Target, the DUF5594 domain-containing protein from Burkholderiaceae: MNANDWQKFEDEFAIRIAERIGGLYHAQQVTVDVVRHESGHPSRVRIGAKSREGDTGFPYLLNVHLTWRERAIKELLANPDNFDAYLESLPGKMQRWMQERPIDFGSRTQREPLERLYLDHFDV
Starting binder, a 93-residue minibinder: SEEDDGGVTEEHLDFIENGLKSIEENLREMERKMDAGEPDKDPNFFMDMSQLQVKKIIEHLKRSKMKRAKKLLKEAEKLLKEIEEFKKKYLDQ

Backbone model:
């Protein structure tokens, strides 16, 4: 992936993913935004608690980085036709991700860097 | 400790208590918005997620013999009922 590919993904796709997910959270204490590519760190979508002491992301799948593999991003950039369907699939995917996760009682995890969910495809 | 208390510690109960308070605060805010005629765009997702999490909390609390865990269990069961009532009142339309 070159710098132009990362920027295109961020500006045309990741921002729309962040907007779709952000619209699912009703409380003002949740931030959903794009974290841009840096050396050694792929572009990703961050679901985070607001900067409020004691907010941990429990119980709503907060403090997570959605991180797609580079191959998935390249496939999307080459063929974006199903991206709108992918956006509409996100609420169901997030419910499944949360259902599969145990309750995280680790104080370090509750206050440390966001958990990373690695995603292989932009599929429905 | 005796029998691990089902893997439940005081630290777990602190996180559970804070989580239940957060869910309750969000439920009350959503009720206020629905009553004011200013509903959120997708209250189903948030209520379904809240319901799922409270059910997981209940399962976890049931493993403990601690007095505090039994108290929190009653609070969680009350909150689950309130979430179900919200879904019936506002989301069965």
């Amino acid at each position: 992936m070159n710098a132009n590919d990362w920027q295109k993904f961020e500006d045309e796709f990741a921002i729309r993913i962040a907007e779709r997910i952000g619209g699912l959270y009703h409380a003002q204490q949740v931030t959903v935004d794009v974290v841009r590519h840096e050396s050694g760190h792929p572009s990703r979508v961050r679901i985070g608690a607001k900067s409020r002491e004691g907010d941990t992301g429990f119980p709503y799948l907060l403090n997570v980085h959605l991180t797609w593999r580079e191959r998935a991003i390249k496939e999307l950039l080459a063929n974006p036709d199903n991206f709108d369907a992918y956006l509409e699939s996100l609420p169901g995917k997030m419910q499944r991700w949360m259902q599969e996760r145990p309750i995280d009682f680790g104080s370090r995890t509750q206050r440390e860097p966001l958990e990373r969910l690695y995603l292989d495809h932009f599929d429905v | 400790s005796e029998e691990d208390d089902g893997g439940v510690t005081e630290e777990h109960l602190d996180f559970i208590e804070n989580g239940l308070k957060s869910i309750e605060e969000n439920l009350r805010e959503m009720e206020r918005k629905m009553d004011a005629g200013e509903p959120d765009k997708d209250p189903n997702f948030f209520m379904d997620m809240s319901q799922l999490q409270v059910k997981k909390i209940i399962e976890h609390l049931k493993r403990s013999k601690m007095k505090r865990a039994k108290k929190l269990l009653k609070e969680a069961e009350k909150l689950l009922k309130e979430i179900e009532e919200f879904k019936k009142k506002y989301l069965d339309q």

All effects on binding described here, like the structures themselves, are computed by a prediction model; none has been measured in a laboratory.

## Trial 1

The mutations p.Met30Leu + p.Phe45Leu are made together in the starting design, and the pair is expected to hurt binding. In the starting design, binder Phe45, on helix 2, sits against target Leu24, Pro91, Met94 and Gln95, while Met30, on helix 1, only grazes target His26. The model does not place the mutant reliably, so its new contacts cannot be read. Leucine is smaller than phenylalanine and has no aromatic ring, so it may fill the site around Pro91 and Met94 less well, though the two mutations are not separated. The starting design remains the current lead.

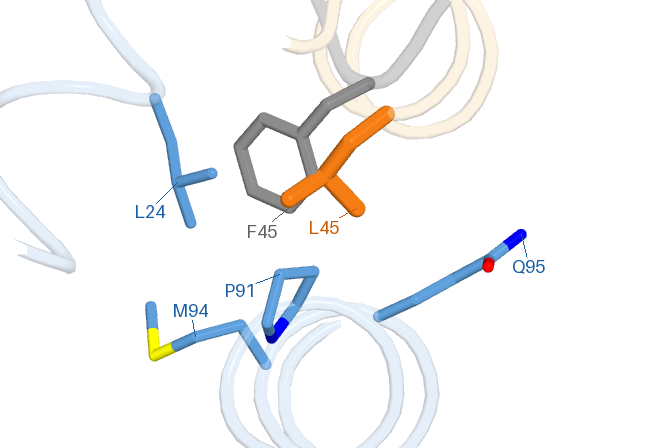
p.Phe45Leu near target Leu24, Pro91, Met94 and Gln95, with the old side chain in gray, the new one in orange and the target in blue. Dashes in these pictures mark polar contacts in a single prediction; the description keeps to bonds found in a majority of the models.

## Trial 2

The next pair is p.Asp42Asn + p.Lys56Glu, and it makes a poorer predicted binder than the current lead. Binder Lys56, on helix 2, starts with hydrogen bonds from its side chain to the backbone of target Met98 and Arg101, and it also lies against Gln99 and Ile103. Asp42, in the loop between the helices, makes only slight contact with target Leu24. Again the mutant has no dependable predicted placement. Reversing the charge at position 56 may cost the lysine's backbone hydrogen bonds, but the loop mutation could contribute too. The lead is unchanged.

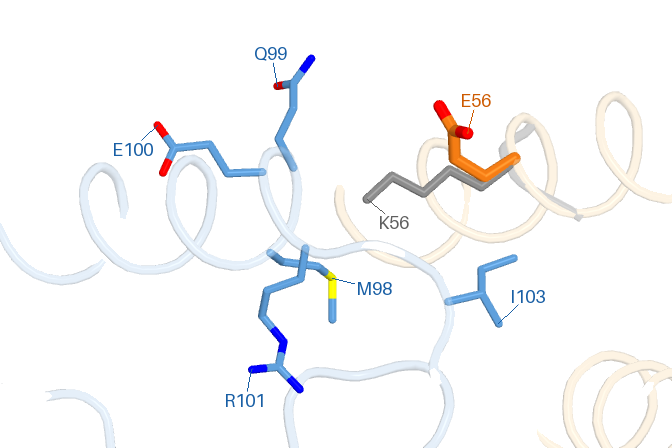
p.Lys56Glu, laid onto the earlier design's pose, near target Met98, Gln99, Glu100, Arg101 and Ile103.

## Trial 3

With p.His12Arg alone, predicted binding is essentially unchanged. Position 12 is on helix 1, where the histidine rests against target Phe105. The arginine rests against the same residue. Both side chains are long enough to cover part of the phenylalanine ring, which may be why the swap matters so little. The mutation is not carried forward.

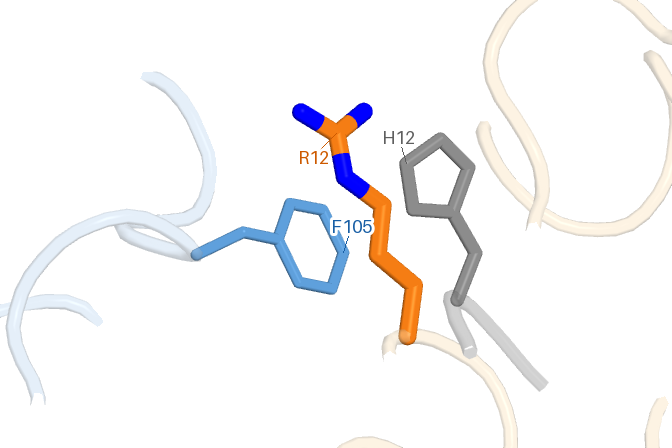
p.His12Arg beside target Phe105.

## Trial 4

Two helix 1 mutations, p.His12Gln + p.Asn18Glu, are tested together, and predicted binding is improved. Binder Gln12 keeps the contact with target Phe105 that His12 had. Asn18 has no steady contact with the target, whereas Glu18 forms a salt bridge with target Arg108. Elsewhere, binder Gln53 now touches target Phe58. The attraction between opposite charges at position 18 is a plausible source of the gain, although the trial does not isolate it. Both mutations enter the current lead.

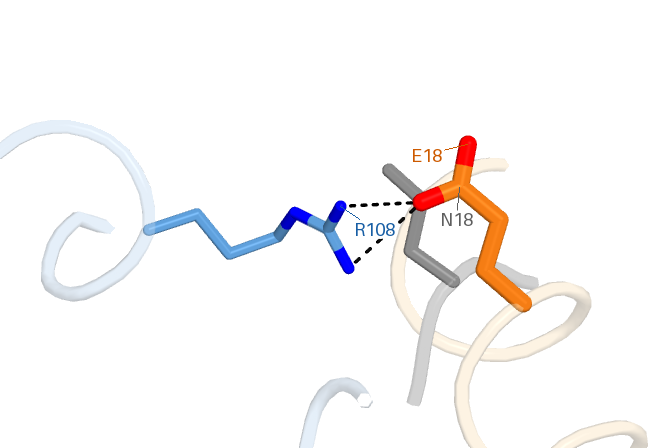
p.Asn18Glu near target Arg108.

## Trial 5

A single helix 2 mutation, p.Gln53His, is expected to hurt binding badly. In the lead, Gln53 lies against target Phe58 and Leu61. The histidine variant has no trustworthy predicted placement, so there are no new contacts to compare, and the old ones do not explain so large a drop. Glutamine stays at position 53.

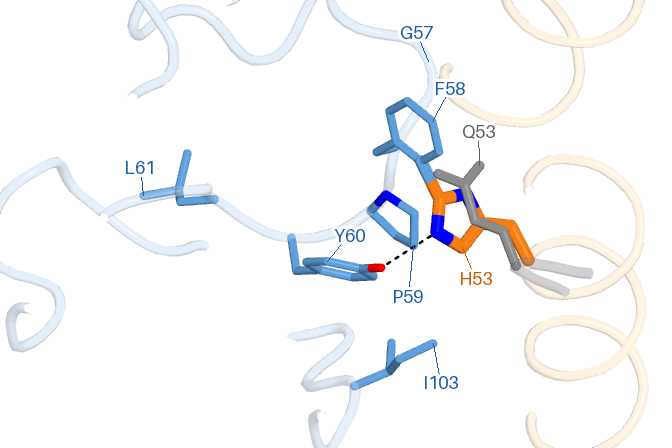
p.Gln53His near target Gly57, Phe58, Pro59, Tyr60, Leu61 and Ile103.

## Trial 6

The mutation p.Phe46Gln, also on helix 2, gives a better predicted binder than the current lead. Phe46 makes only marginal contact with target Gln28. Gln46 instead forms a side-chain hydrogen bond to the backbone of target Leu24 and rests against His26. The likely reason is polarity: glutamine can hydrogen-bond here, and phenylalanine's side chain cannot. Because this mutation is tested alone, the predicted gain belongs to it, and it joins the lead.

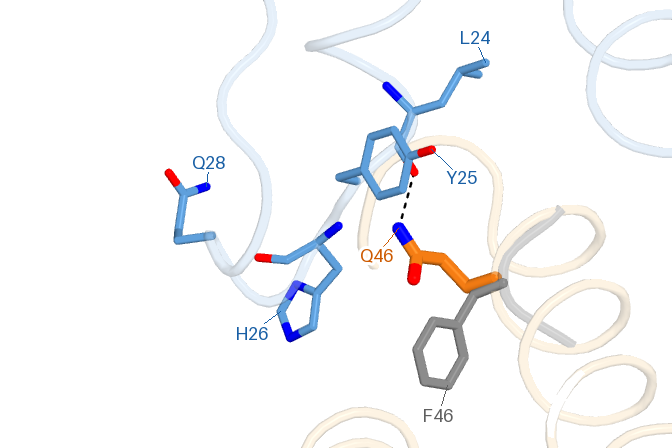
p.Phe46Gln near target Leu24, Tyr25, His26 and Gln28.

## Trial 7

Three helix 2 mutations, p.Asp48Asn + p.Leu52Ile + p.Ile57Leu, are made at once, and predicted binding is greatly improved. Asp48 hardly reaches target Gln95, while Asn48 hydrogen-bonds to it and lies against it. At position 52, contact with target Met98 and Gln99 is kept, and Leu61 is exchanged for Gln95. Position 57 moves from Pro59 to Ile103.

On helix 1, binder Ile23 gains contact with Pro59 and Asn26 hydrogen-bonds to Tyr60, but Phe15 loses Phe58 and Pro59, and Gly19 loses a backbone-to-backbone hydrogen bond with Gly57. The new polar contact with Gln95 may help, but the gain cannot be divided among the three. All are carried forward.

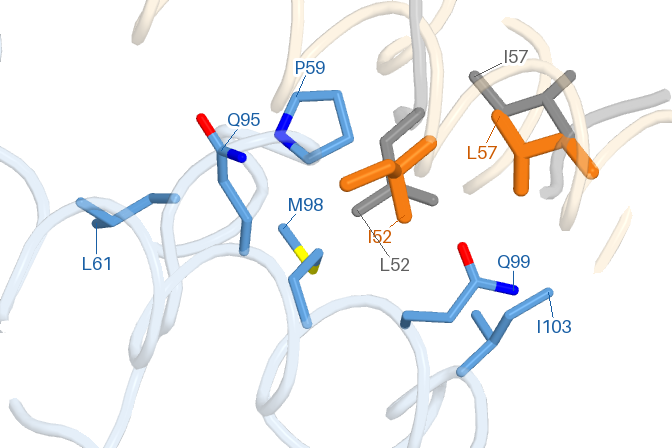
p.Leu52Ile and p.Ile57Leu near target Pro59, Leu61, Gln95, Met98, Gln99 and Ile103.

## Trial 8

The mutation p.Ile52Asp makes a far poorer predicted binder. Ile52 touches target Gln95, Met98 and Gln99; Asp52 keeps only Gln99. New contacts appear elsewhere, including a salt bridge between binder Asp42 and target Arg20, but binder Asn26 loses Tyr60 and Lys33 loses its hydrogen bond to His26. A charged side chain is probably a poor match for nonpolar Met98. Isoleucine stays in the lead.

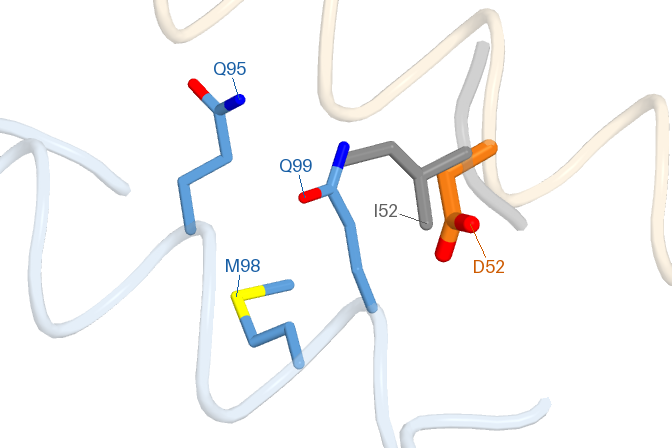
p.Ile52Asp near target Gln95, Met98 and Gln99.

## Trial 9

The helix 2 pair p.Asn48Glu + p.Lys56Tyr is expected to hurt binding severely. Glu48 still hydrogen-bonds to target Gln95. Tyr56, however, gives up the lysine's hydrogen bonds to the backbone of Met98 and Arg101 and its contact with Ile103, and engages Pro59 and Tyr60 instead. The binder as a whole is predicted in a different pose, so these changes cannot be pinned on either side chain. Losing the positively charged lysine may be part of the cause. The lead stands.

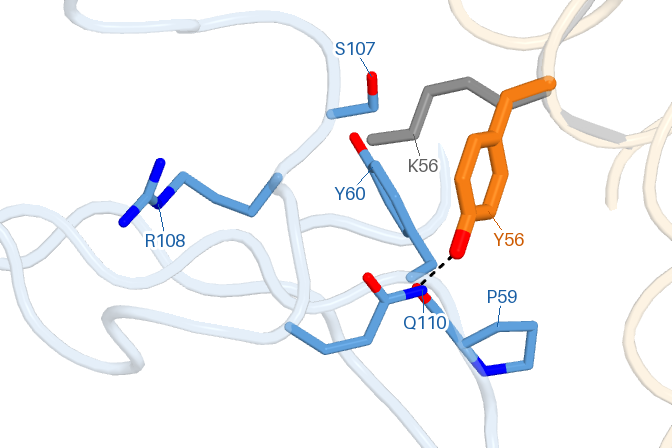
p.Lys56Tyr near target Pro59, Tyr60, Ser107, Arg108 and Gln110, with the old binder laid onto the new pose.

## Trial 10

Here p.Glu18Tyr on helix 1 is combined with p.Lys56Phe on helix 2, and predicted binding is sharply reduced. Tyr18 finds a new side-chain hydrogen bond to the backbone of target Asp55 and Thr56, where Glu18 barely met Arg108. Phe56 still touches Ile103 and adds Pro102, but the lysine's backbone hydrogen bonds are gone. Binder Lys33 and Gln53 also lose hydrogen bonds. Phenylalanine's side chain cannot replace lysine's hydrogen bonds, a likely but unisolated cause. Neither mutation is kept.

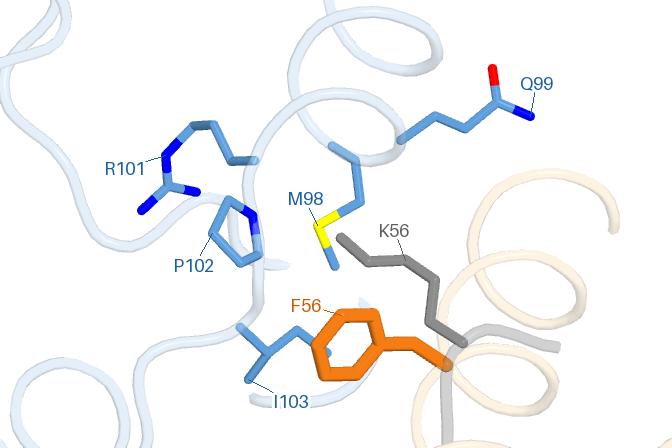
p.Lys56Phe near target Met98, Gln99, Arg101, Pro102 and Ile103.

## Trial 11

On helix 1, p.Ile16Tyr alone is expected to hurt binding by a large margin. Ile16 rests against target Phe105, but Tyr16 has only a faint contact with Ile103. Neighboring binder residues shift as well: Gln12 leaves Phe105, Phe15 leaves Arg108, and Asn26 loses its hydrogen bond to Tyr60. The bulkier tyrosine may not fit where isoleucine does. The lead keeps Ile16.

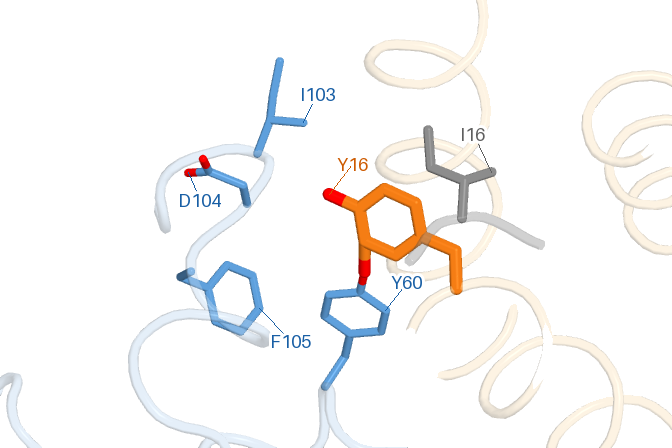
p.Ile16Tyr near target Tyr60, Ile103, Asp104 and Phe105.

## Trial 12

The loop mutation p.Asp40Asn makes a poorer predicted binder. Asp40 hydrogen-bonds to target His26 and lies against it, whereas Asn40 has no steady contact with the target. Binder Asn26 also loses Tyr60, while Lys41 gains a hydrogen bond to the backbone of Gly23. The two side chains are nearly the same size, so the aspartate's negative charge may be what matters beside the histidine. Asp40 remains.

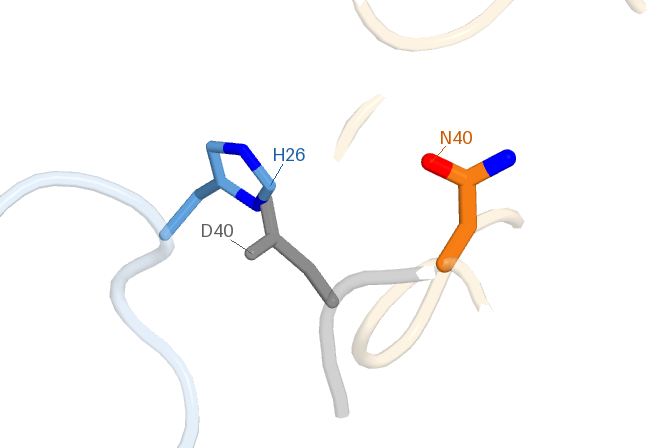
p.Asp40Asn near target His26.

## Trial 13

Two helix 1 mutations, p.Phe15Thr + p.Gly19Arg, leave predicted binding greatly reduced. Phe15 spans target Ile103, Phe105 and Arg108, and Thr15 retains only Phe105. Arg19 gains a side-chain hydrogen bond to the backbone of Asp104, where Gly19 just brushes Pro59. Binder Ile23 and Asn26 lose contacts with Pro59 and Tyr60. The smaller threonine probably covers less nonpolar surface, but the effect of the arginine is not separated from it. The lead is unchanged.

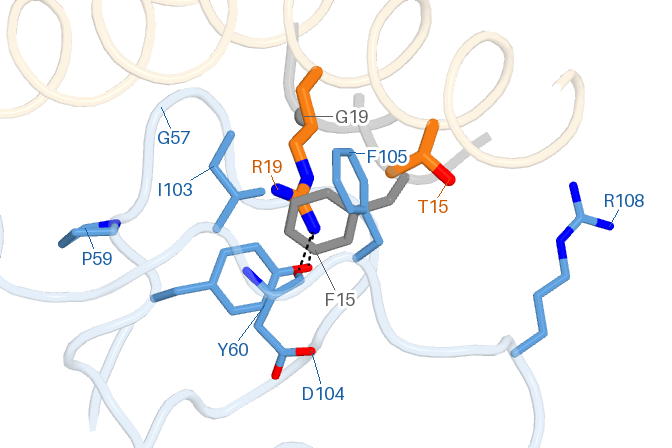
p.Phe15Thr and p.Gly19Arg near target Gly57, Pro59, Tyr60, Ile103, Asp104, Phe105 and Arg108.

## Trial 14

Returning to position 53, p.Gln53Tyr leaves predicted binding about the same. Gln53 now lies against target Pro59 and Tyr60, with a hydrogen bond to the backbone of Pro59. Tyr53 loses that bond but still covers both residues, and binder Lys33 loses its hydrogen bond to His26. The retained contacts may offset the losses. The lead keeps glutamine.

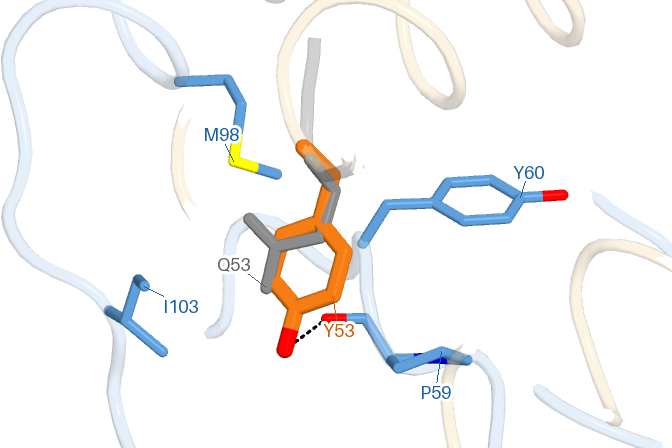
p.Gln53Tyr near target Pro59, Tyr60, Met98 and Ile103.

## Trial 15

A triple change, p.Asn26Leu + p.Lys56Gln + p.Leu57Ile, is a much poorer predicted binder than the lead. Asn26, on helix 1, hydrogen-bonds to target Gln29 and Tyr60; Leu26 only rests against His26. On helix 2, Gln56 hydrogen-bonds to the backbone of Ile103 rather than to that of Met98 and Arg101, and Ile57 trades Ile103 for Phe105. Leucine's side chain cannot make the hydrogen bonds of Asn26, which may account for part of the drop. None of the three is adopted.

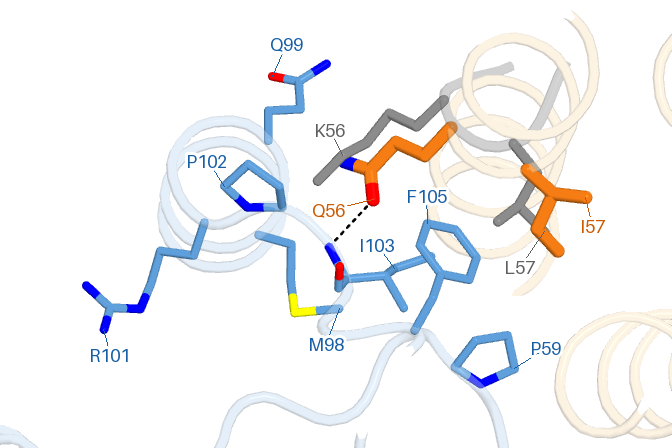
p.Lys56Gln and p.Leu57Ile near target Pro59, Met98, Gln99, Arg101, Pro102, Ile103 and Phe105.

## Trial 16

The pair p.Leu20Phe + p.Lys41Ser improves predicted binding over the current lead. Position 20, on helix 1, has no steady contact with the target before or after. In the loop, Lys41 barely meets target Gly23, while Ser41 rests against Tyr25. Binder Leu57 gains Phe105, though Phe15 loses Arg108 and Gln53 loses Tyr60. The contacts do not clearly explain the gain, and the mutations are not separated. Both enter the lead.

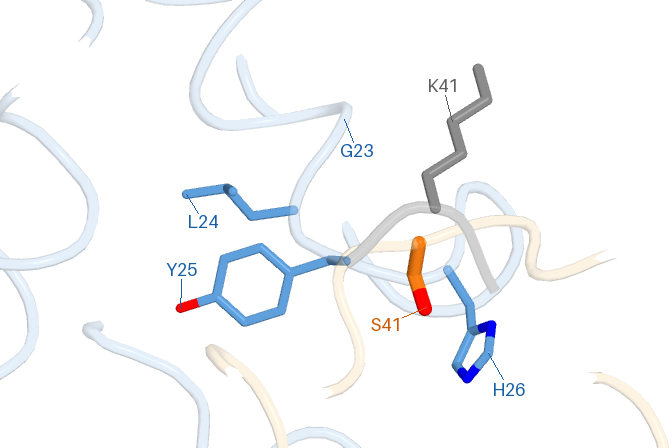
p.Lys41Ser near target Gly23, Leu24, Tyr25 and His26.

The best design overall is the lead after this trial, a far better predicted binder than the starting design: SEEDDGGVTEEQLDFIEEGFKSIEENLREMERKMDAGEPDSDPNFQMNMSQIQVKKLIEHLKRSKMKRAKKLLKEAEKLLKEIEEFKKKYLDQ

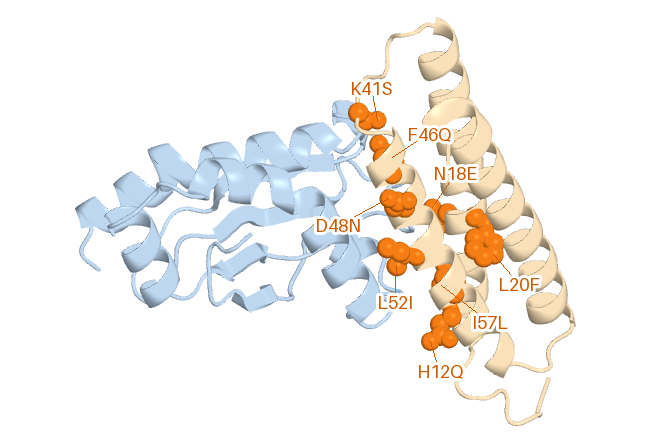
The whole final complex, with the target in pale blue, the binder in pale orange and the side chains that differ from the start as orange spheres.

## What this target wants from a binder

The predictions favor a nonpolar core on both binder helices. Ile16 should stay a compact nonpolar residue against target Phe105, since tyrosine there is predicted to be much worse. Ile52 suits the patch around Met98, where aspartate is strongly disfavored. Phe45 and Phe15 appear to want large aromatic side chains, and Leu57 a nonpolar one, but the evidence for these three comes from combined mutations.

Around this core, the predictions favor specific polar groups. Gln46 reaches the backbone of Leu24 and is better there than phenylalanine. Asp40 pairs with His26, and even asparagine is a poorer substitute. Lys56 reaches the backbone of Met98 and Arg101; glutamate, tyrosine, phenylalanine and glutamine all accompany losses, though never alone. Asn26 and Asn48 also look useful, with the same reservation.

Some positions are more permissive. Position 12 tolerates histidine or arginine about equally, and glutamine is part of an improved pair. Position 53 accepts glutamine or tyrosine but not histidine, for reasons the contacts do not show. Above all, the predictions advise against placing charge against Met98, crowding Phe105 at position 16, or giving up the polar contacts with His26 and the Met98–Arg101 backbone.